# Shaping a minibinder against Cu-Zn superoxide dismutase

Target, a Cu-Zn superoxide dismutase from the PVC group: MLKLQNKYLSFITIAFLSAQLAFTAESAVAEAKNVKSAKSVLHATKGNNVSGTVTFTAVEGGVHIVADLEGLTPGDHGFHIHEFGDCSAADGSSAGGHYNPTKKKHGGPDSPERHVGDFGNITADAEGKAHYDRVDHVIELNGVYSIVGHSVVIHAKADDLVSQPTGDSGARVACGVIEAE

Starting binder, 66 residues: QLTPEQQELLALAEKYAAMPNASSRERAEVFREFYEKAKEVFAGRPYDELTPEEKAIMPAGYDPNQ

Structure prediction before any mutation:
Amino acid sequence: MLKLQNKYLSFITIAFLSAQLAFTAESAVAEAKNVKSAKSVLHATKGNNVSGTVTFTAVEGGVHIVADLEGLTPGDHGFHIHEFGDCSAADGSSAGGHYNPTKKKHGGPDSPERHVGDFGNITADAEGKAHYDRVDHVIELNGVYSIVGHSVVIHAKADDLVSQPTGDSGARVACGVIEAE
Amino acid sequence: QLTPEQQELLALAEKYAAMPNASSRERAEVFREFYEKAKEVFAGRPYDELTPEEKAIMPAGYDPNQ
Repeated sequence: MLKLQNKYLSFITIAFLSAQLAFTAESAVAEAKNVKSAKSVLHATKGNNVSGTVTFTAVEGGVHIVADLEGLTPGDHGFHIHEFGDCSAADGSSAGGHYNPTKKKHGGPDSPERHVGDFGNITADAEGKAHYDRVDHVIELNGVYSIVGHSVVIHAKADDLVSQPTGDSGARVACGVIEAE
Repeated sequence: QLTPEQQELLALAEKYAAMPNASSRERAEVFREFYEKAKEVFAGRPYDELTPEEKAIMPAGYDPNQ
């Protein structure tokens, strides 16, 4: 929580200011605590034709991730959450690096050492269509490590699941902000 | 030792790291200045060939060439 307006006045003044700050902060926290589903609509970066959606649904034991994409080259493509919900740069650079609030190394989605945003690969068929369906046990839709407001990025190459810091996944071919539904 | 351009990038990365998360738009603007310069300074440099000091310039999970 930001410490924007803490002033040391009399006890009576502090009590009034504390009540106003508590009310405002309590309202903001309450709004943030009840996300059960989120969606990212993916748009292609410059020079690419990738599109699709990723949905995130709270389920018992984790978050159910379902992605349906088209316009990919056949094979594996790195699939990650990035720090900023900002897809405005033509090459996707505005999204930042992998979402890594726990300050761990890059890994595969089943590794105990992974970024929060490490989903491994989505695989495109010969027609460039890809489907991904997995329950993830690391990501959250609420709290300080929530994925809401961050971005999904799809990469040009496969994530090798070990190279730091990105799995050597290459350029960014699609980006979409994760929005609560 | 870091070059003068790399020292400027380190200063931007430190500025970025010192900003509160609640100002995410302001943080993103500082990061935009960082990534524009980093792409120039590290152009053609594979991440594995960077020194530890050069890697420490980067925000976690960031490769200027990817």

The site consists mostly of target loops, with Phe84 flanked by acidic Glu83 and Asp86, and another stretch running from Pro165 to Arg172. Initially, binder Tyr16, Ala28 and Phe31 gather around target Phe84, binder Arg27 pairs with target Glu83, and the binder's tail reaches the second stretch.

All structures and binding effects here are a prediction model's presumably reasonable guesses, not measurements. Each step alters the parent sequence, meaning the best design so far.

## Step 1

Problem: What do Pro20Glu and Ala28Tyr do together?

Solution: Computed binding goes up, and both replacements enter the parent sequence. Tyr28 keeps alanine's contact with target Phe84 and also packs against and hydrogen-bonds to target Asp86, while Glu20 only grazes target Lys103. The pose shifts, bringing binder Phe31 against target Ser94 and breaking binder Lys39's salt bridge to target Asp91. Tyrosine's ring and hydroxyl plausibly suit this aromatic, acidic patch, but neither replacement is tested alone.

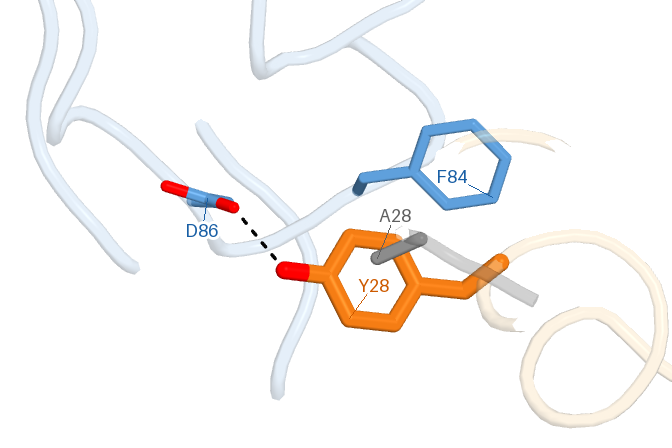
Ala28Tyr beside target Phe84 and Asp86, with the old side chain gray, the new one orange and target residues blue. In every panel, a dashed line is a polar contact in that particular model; the text goes by what most predictions agree on, which may be fewer bonds.

## Step 2

Problem: How do Tyr16Phe and Glu53Asp fare?

Solution: The variant ranks far lower, with no reliable pose. Phenylalanine lacks the hydroxyl through which Tyr16 bonds to target Glu83, and binder Glu53 has no stable contact to lose. Whether the missing bond matters is unclear from this pair.

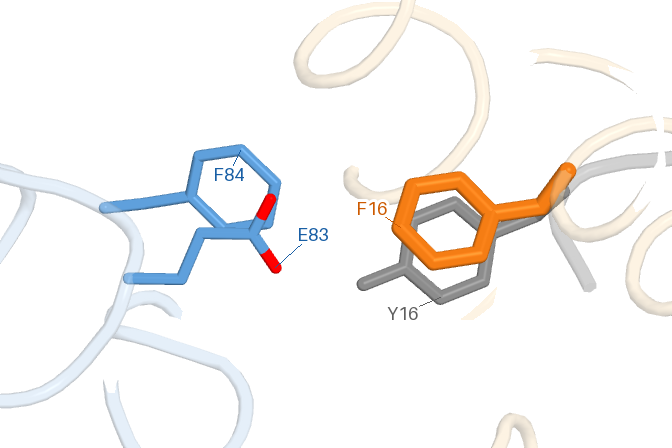
Tyr16Phe with target Glu83 and Phe84.

## Step 3

Problem: What follows from Glu20Pro, Tyr28Asn and Phe31Leu?

Solution: Computed binding drops sharply, and the binder's placement becomes uncertain. In the parent sequence, Tyr28 and Phe31 both lie against target Phe84, whereas Glu20 is peripheral. Exchanging both rings for smaller side chains probably leaves that patch poorly covered.

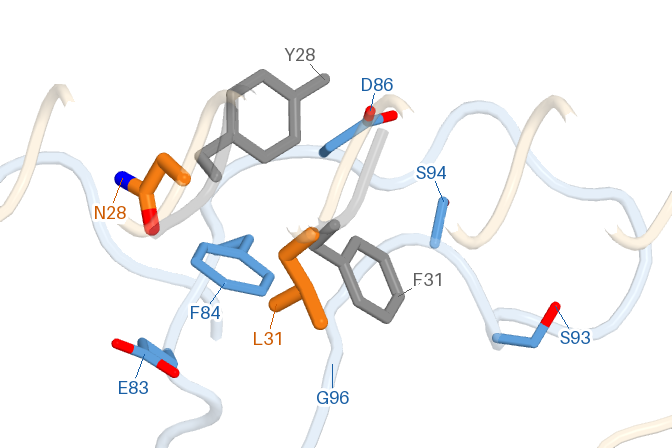
Phe31Leu and Tyr28Asn laid onto the earlier pose, near target Phe84, Asp86 and Ser94.

## Step 4

Problem: Where do Tyr16Trp, Tyr28Phe and Gln66Asn leave the design?

Solution: It is a poorer predicted binder. Both new rings still meet target Phe84, but the hydrogen bonds to target Glu83 and Asp86 disappear. The shorter Asn66 gives up target Thr166 and bonds to the backbone of target Ala171. Lost polar contacts may outweigh those gained, though no single replacement can be blamed.

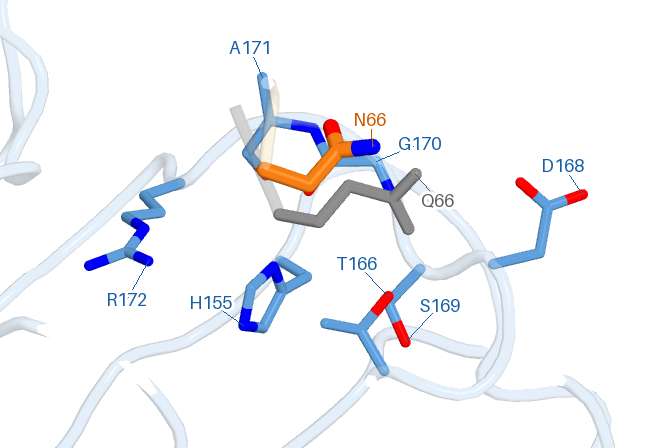
Gln66Asn among target Thr166, Gly170, Ala171 and Arg172.

## Step 5

Problem: What is the effect of Glu14Lys, Tyr16Phe and Glu53Asp?

Solution: The modelled interface improves greatly, and all three join the parent sequence. Phe16 retains target Phe84 without the bond to target Glu83, and binder positions 14 and 53 make no lasting contact before or after. Elsewhere, binder Ser24, Gly61 and Pro64 gain contacts with target Glu83, Arg172 and Asp91, respectively, while binder Tyr35 and Tyr62 lose some.

Only Glu14Lys separates this variant from step 2, so it makes the difference in this background. Direct contacts do not explain why. Reversing a negative charge may suit the acidic site or alter the binder's own helix packing.

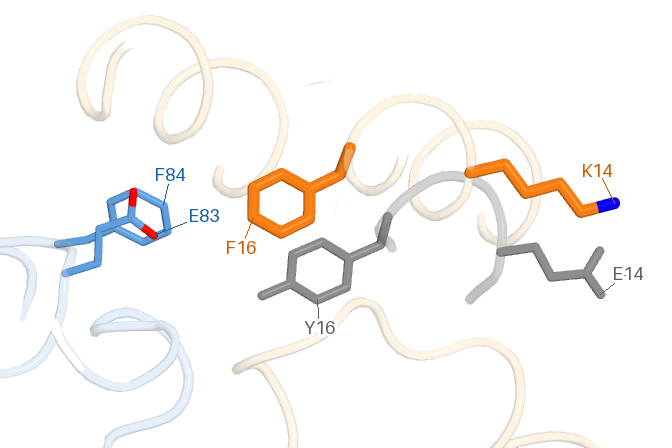
Tyr16Phe and Glu14Lys with target Glu83 and Phe84.

## Step 6

Problem: How does the design respond to Glu20Gln, Arg25Asp and Arg27Asp?

Solution: It ranks much lower and finds no dependable pose. Of the original residues, Arg27 is the most engaged, forming a salt bridge with target Glu83 and leaning on target Phe84. Aspartate there would likely repel the glutamate, and Asp25 adds further negative charge.

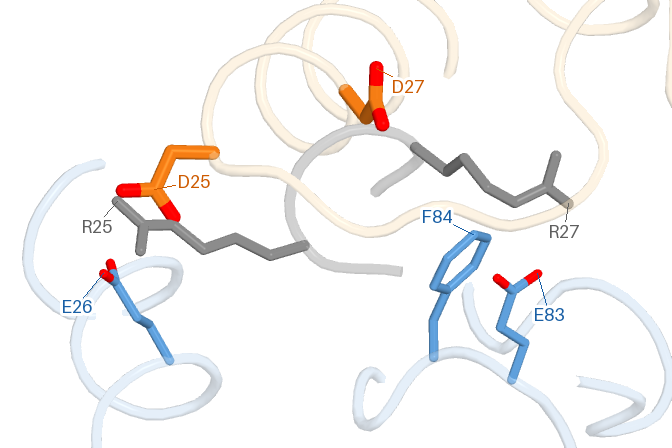
Arg27Asp and Arg25Asp overlaid on the earlier pose, with target Glu26, Glu83 and Phe84.

## Step 7

Problem: What happens with Arg25Asn, Arg32Met and Gly61Ile?

Solution: The set is expected to hurt badly, leaving the pose unresolved. Neither arginine contacts the target steadily, but Gly61 bonds through its backbone to target Arg172. Branched isoleucine may distort that binder loop, and losing positive charge could also matter.

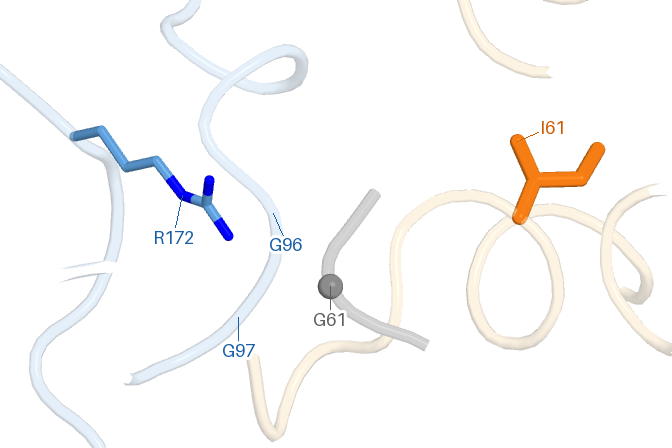
Gly61Ile placed on the earlier pose, near target Gly96, Gly97 and Arg172.

## Step 8

Problem: Do Tyr28Phe, Arg32Ala and Pro64Ala change the prediction?

Solution: Computed binding goes down steeply. Phe28 keeps its packing but cannot hydrogen-bond to target Asp86. Ala64 preserves proline's contacts and adds target Ser93, and binder position 32 stays unengaged. The missing hydroxyl, a looser tail and reduced positive charge are all possible causes.

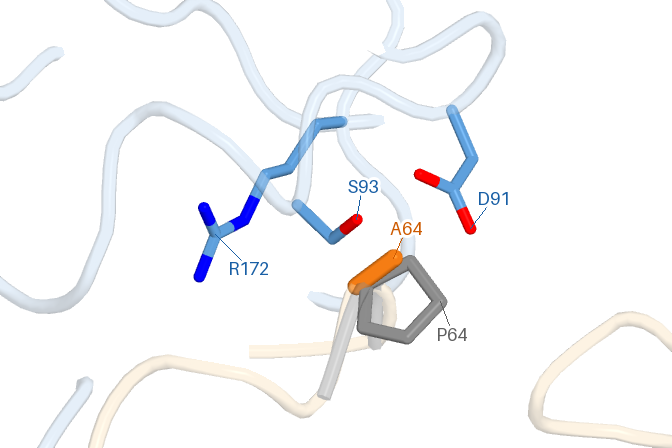
Pro64Ala with target Asp91, Ser93 and Arg172.

## Step 9

Problem: What comes of Asn21Arg and Asn65Gln?

Solution: The modelled interface deteriorates. Arg21 loses asparagine's hydrogen bond to target Lys103, perhaps because two positive side chains make poor partners. Gln65 turns a glancing contact with target Ala171 into packing, apparently without compensating.

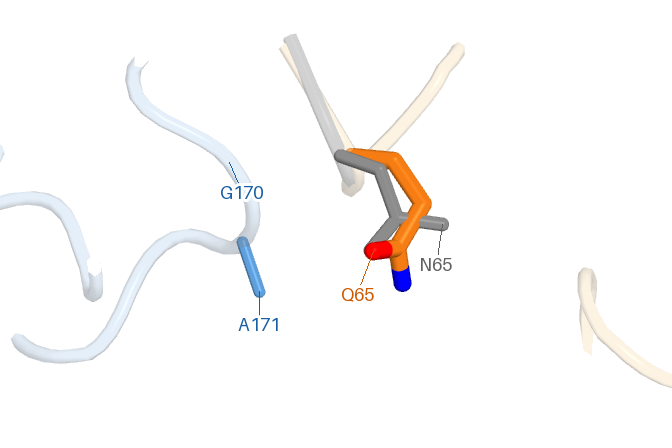
Asn65Gln beside target Gly170 and Ala171.

## Step 10

Problem: How does a variant with Glu20Asp, Tyr28Arg and Arg32Pro rank?

Solution: Far lower, and without a trustworthy pose. It removes the tyrosine that spans target Phe84 and Asp86, and puts proline into the binder's second helix. Proline lacks a backbone hydrogen-bond donor, so it may disrupt this contact-bearing helix.

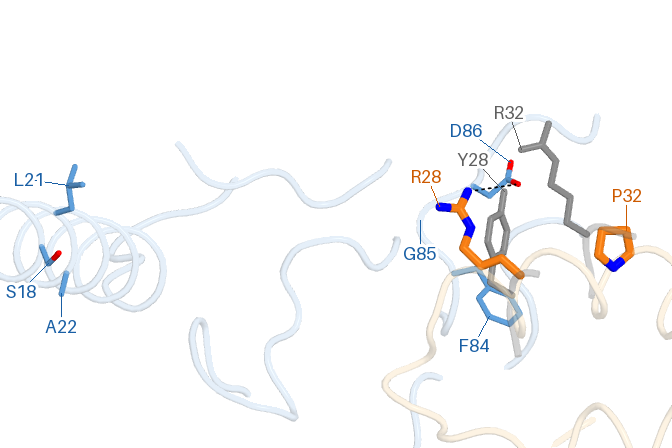
Tyr28Arg and Arg32Pro with target residues including Phe84 and Asp86.

## Step 11

Problem: What do Ser24Phe and Arg32Tyr bring?

Solution: The result is a much poorer predicted binder. Phe24 reaches target Phe23, Phe84 and His150 but forfeits serine's hydrogen bond to target Glu83. Tyr32 merely brushes target Asp86. Added bulk may be no substitute for a small polar contact.

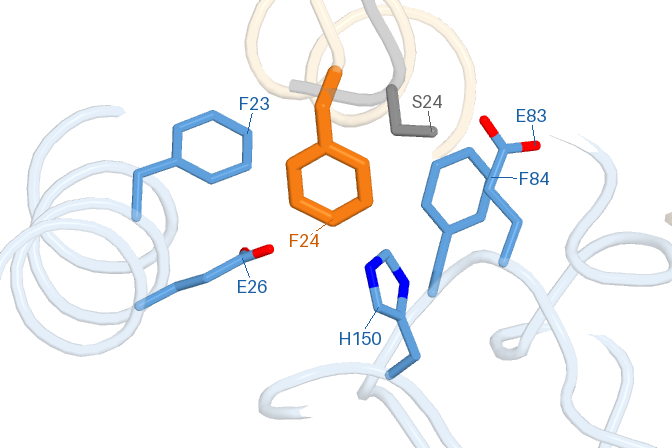
Ser24Phe among target Phe23, Glu83, Phe84 and His150.

## Step 12

Problem: Which way do Ser24Glu, Arg25Met and Arg27Gln move computed binding?

Solution: It falls a long way, and no clear pose emerges. Ser24 and Arg27 both engage target Glu83 in the parent sequence. Placing an acid beside that glutamate while removing its positive partner probably turns attraction into repulsion.

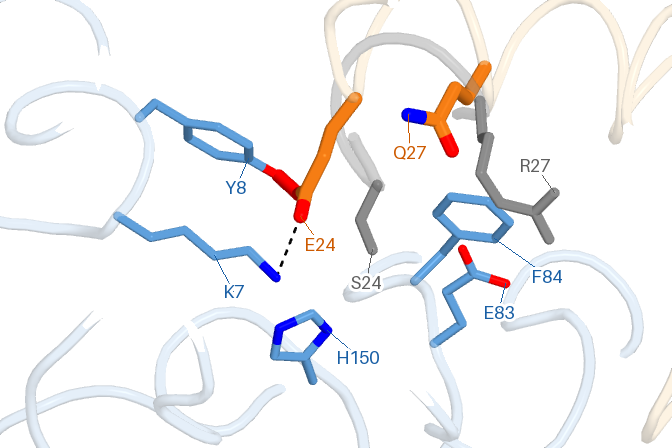
Ser24Glu and Arg27Gln with target residues including Glu83, Phe84 and His150.

## Step 13

Problem: What is predicted for Ser24Arg, Tyr35Thr and Gln66Thr?

Solution: They are expected to hurt severely, and the binder cannot be placed reliably. The original residues touch separate parts of the target: Ser24 meets target Glu83, Tyr35 target Ala89, and Gln66 target Pro165 and Thr166. Arginine may be too large, or the threonines too short.

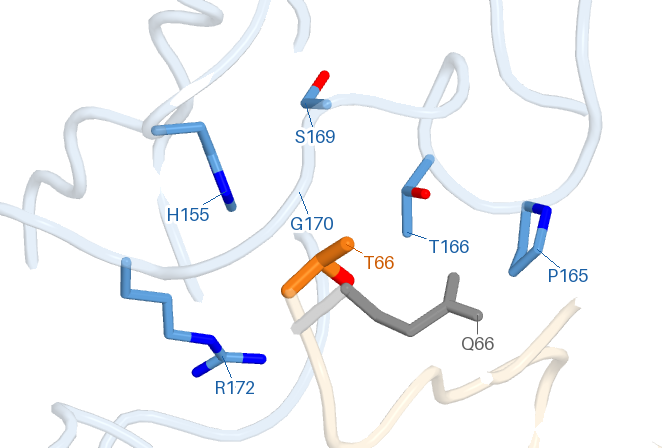
Gln66Thr near target Pro165, Thr166 and Arg172.

## Step 14

Problem: How do Asn65Asp and Gln66Leu affect the design?

Solution: It ranks lower. Leu66 preserves glutamine's packing and backbone bond to target Arg172, but loses the hydrogen bond to target Thr166. Asp65, like asparagine, hardly meets the target. Either the lost bond or the added negative charge could be responsible.

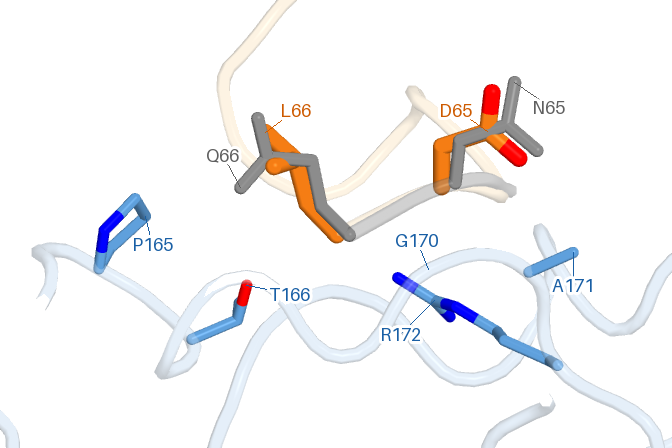
Gln66Leu and Asn65Asp with target Pro165, Thr166, Ala171 and Arg172.

## Step 15

Problem: What results from Arg27Leu, Arg32Lys and Asp63Ile?

Solution: The modelled interface deteriorates greatly, with no settled pose. Leucine cannot reproduce Arg27's salt bridge to target Glu83, and isoleucine may disturb the backbone bond from binder Asp63 to target Arg172. Lys32 conserves charge and seems a less likely cause.

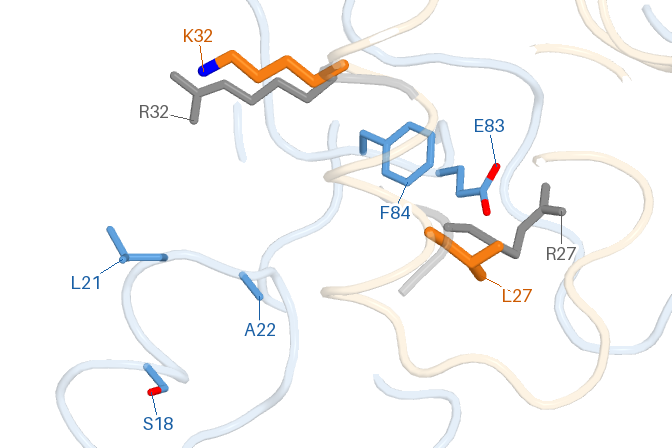
Arg27Leu and Arg32Lys with target residues including Glu83 and Phe84.

## Step 16

Problem: How does the pair Ser24Leu and Pro64Glu perform?

Solution: Computed binding goes far down. Leu24 trades target Glu83 for packing against target Phe84 and His150, echoing step 11. Glu64 loses proline's contacts with target Asp91 and Arg172, possibly through repulsion from the aspartate. Binder Asp63 also releases target Arg172, and gains elsewhere apparently fall short.

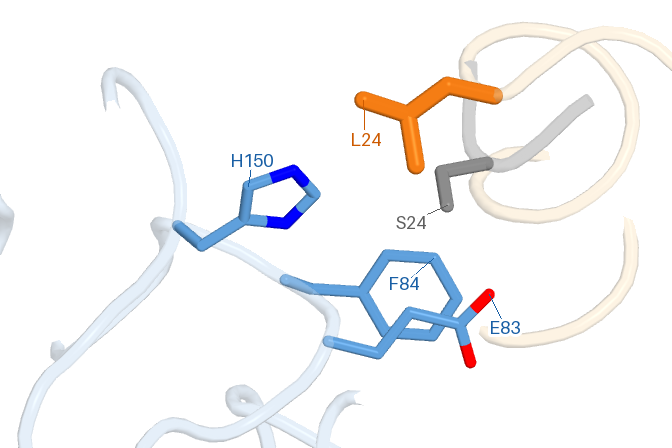
Ser24Leu beside target Glu83, Phe84 and His150.

## Step 17

Problem: What should be expected of Phe31Met and Tyr62Arg?

Solution: This is a far poorer predicted binder, with an uncertain pose. In the parent sequence, Phe31 covers target Phe84, Ser94 and Gly96, while Tyr62 rests on target Ser93. Flexible chains may fit these surfaces less well than flat rings.

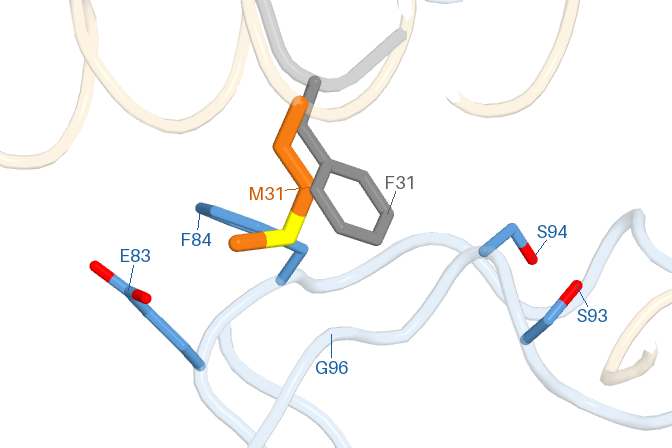
Phe31Met superimposed on the earlier pose, with target Phe84, Ser94 and Gly96.

## The resulting design

The best design comes from step 5 and ranks far above the start, carrying Glu14Lys, Tyr16Phe, Pro20Glu, Ala28Tyr and Glu53Asp.

Final sequence: QLTPEQQELLALAKKFAAMENASSRERYEVFREFYEKAKEVFAGRPYDELTPDEKAIMPAGYDPNQ

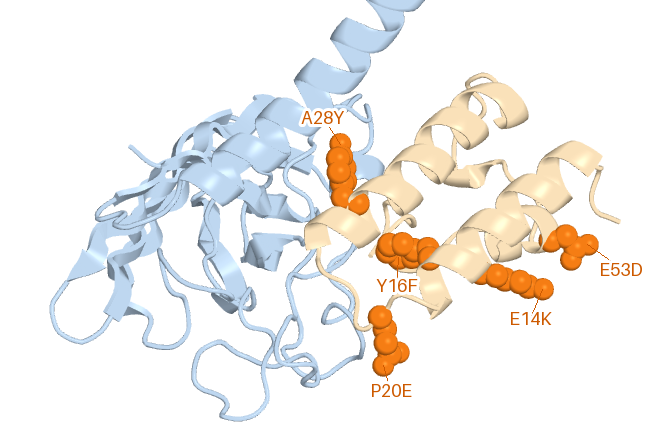
The whole final complex, with the target pale blue, the binder pale orange and side chains that differ from the start as orange spheres.

## What this target wants

The predictions favor aromatic rings at binder positions 16, 28 and 31 around target Phe84, with Tyr28 also bonding to target Asp86. They favor small, polar Ser24 and positive Arg27 facing target Glu83, and Asn21 facing target Lys103. Binder Lys14 is expected to help despite having no stable contact.

In the binder's tail, the preferred arrangement keeps Gly61, Asp63 and Pro64 offering backbone bonds to target Arg172, Tyr62 against target Ser93, and Gln66 bonding to target Thr166.

Lower-ranking variants suggest avoiding bulk at binder position 24, acids near target Glu83, loss of the aromatic rings and proline within the second helix. Because the replacements come in groups, most of these individual preferences remain inferences.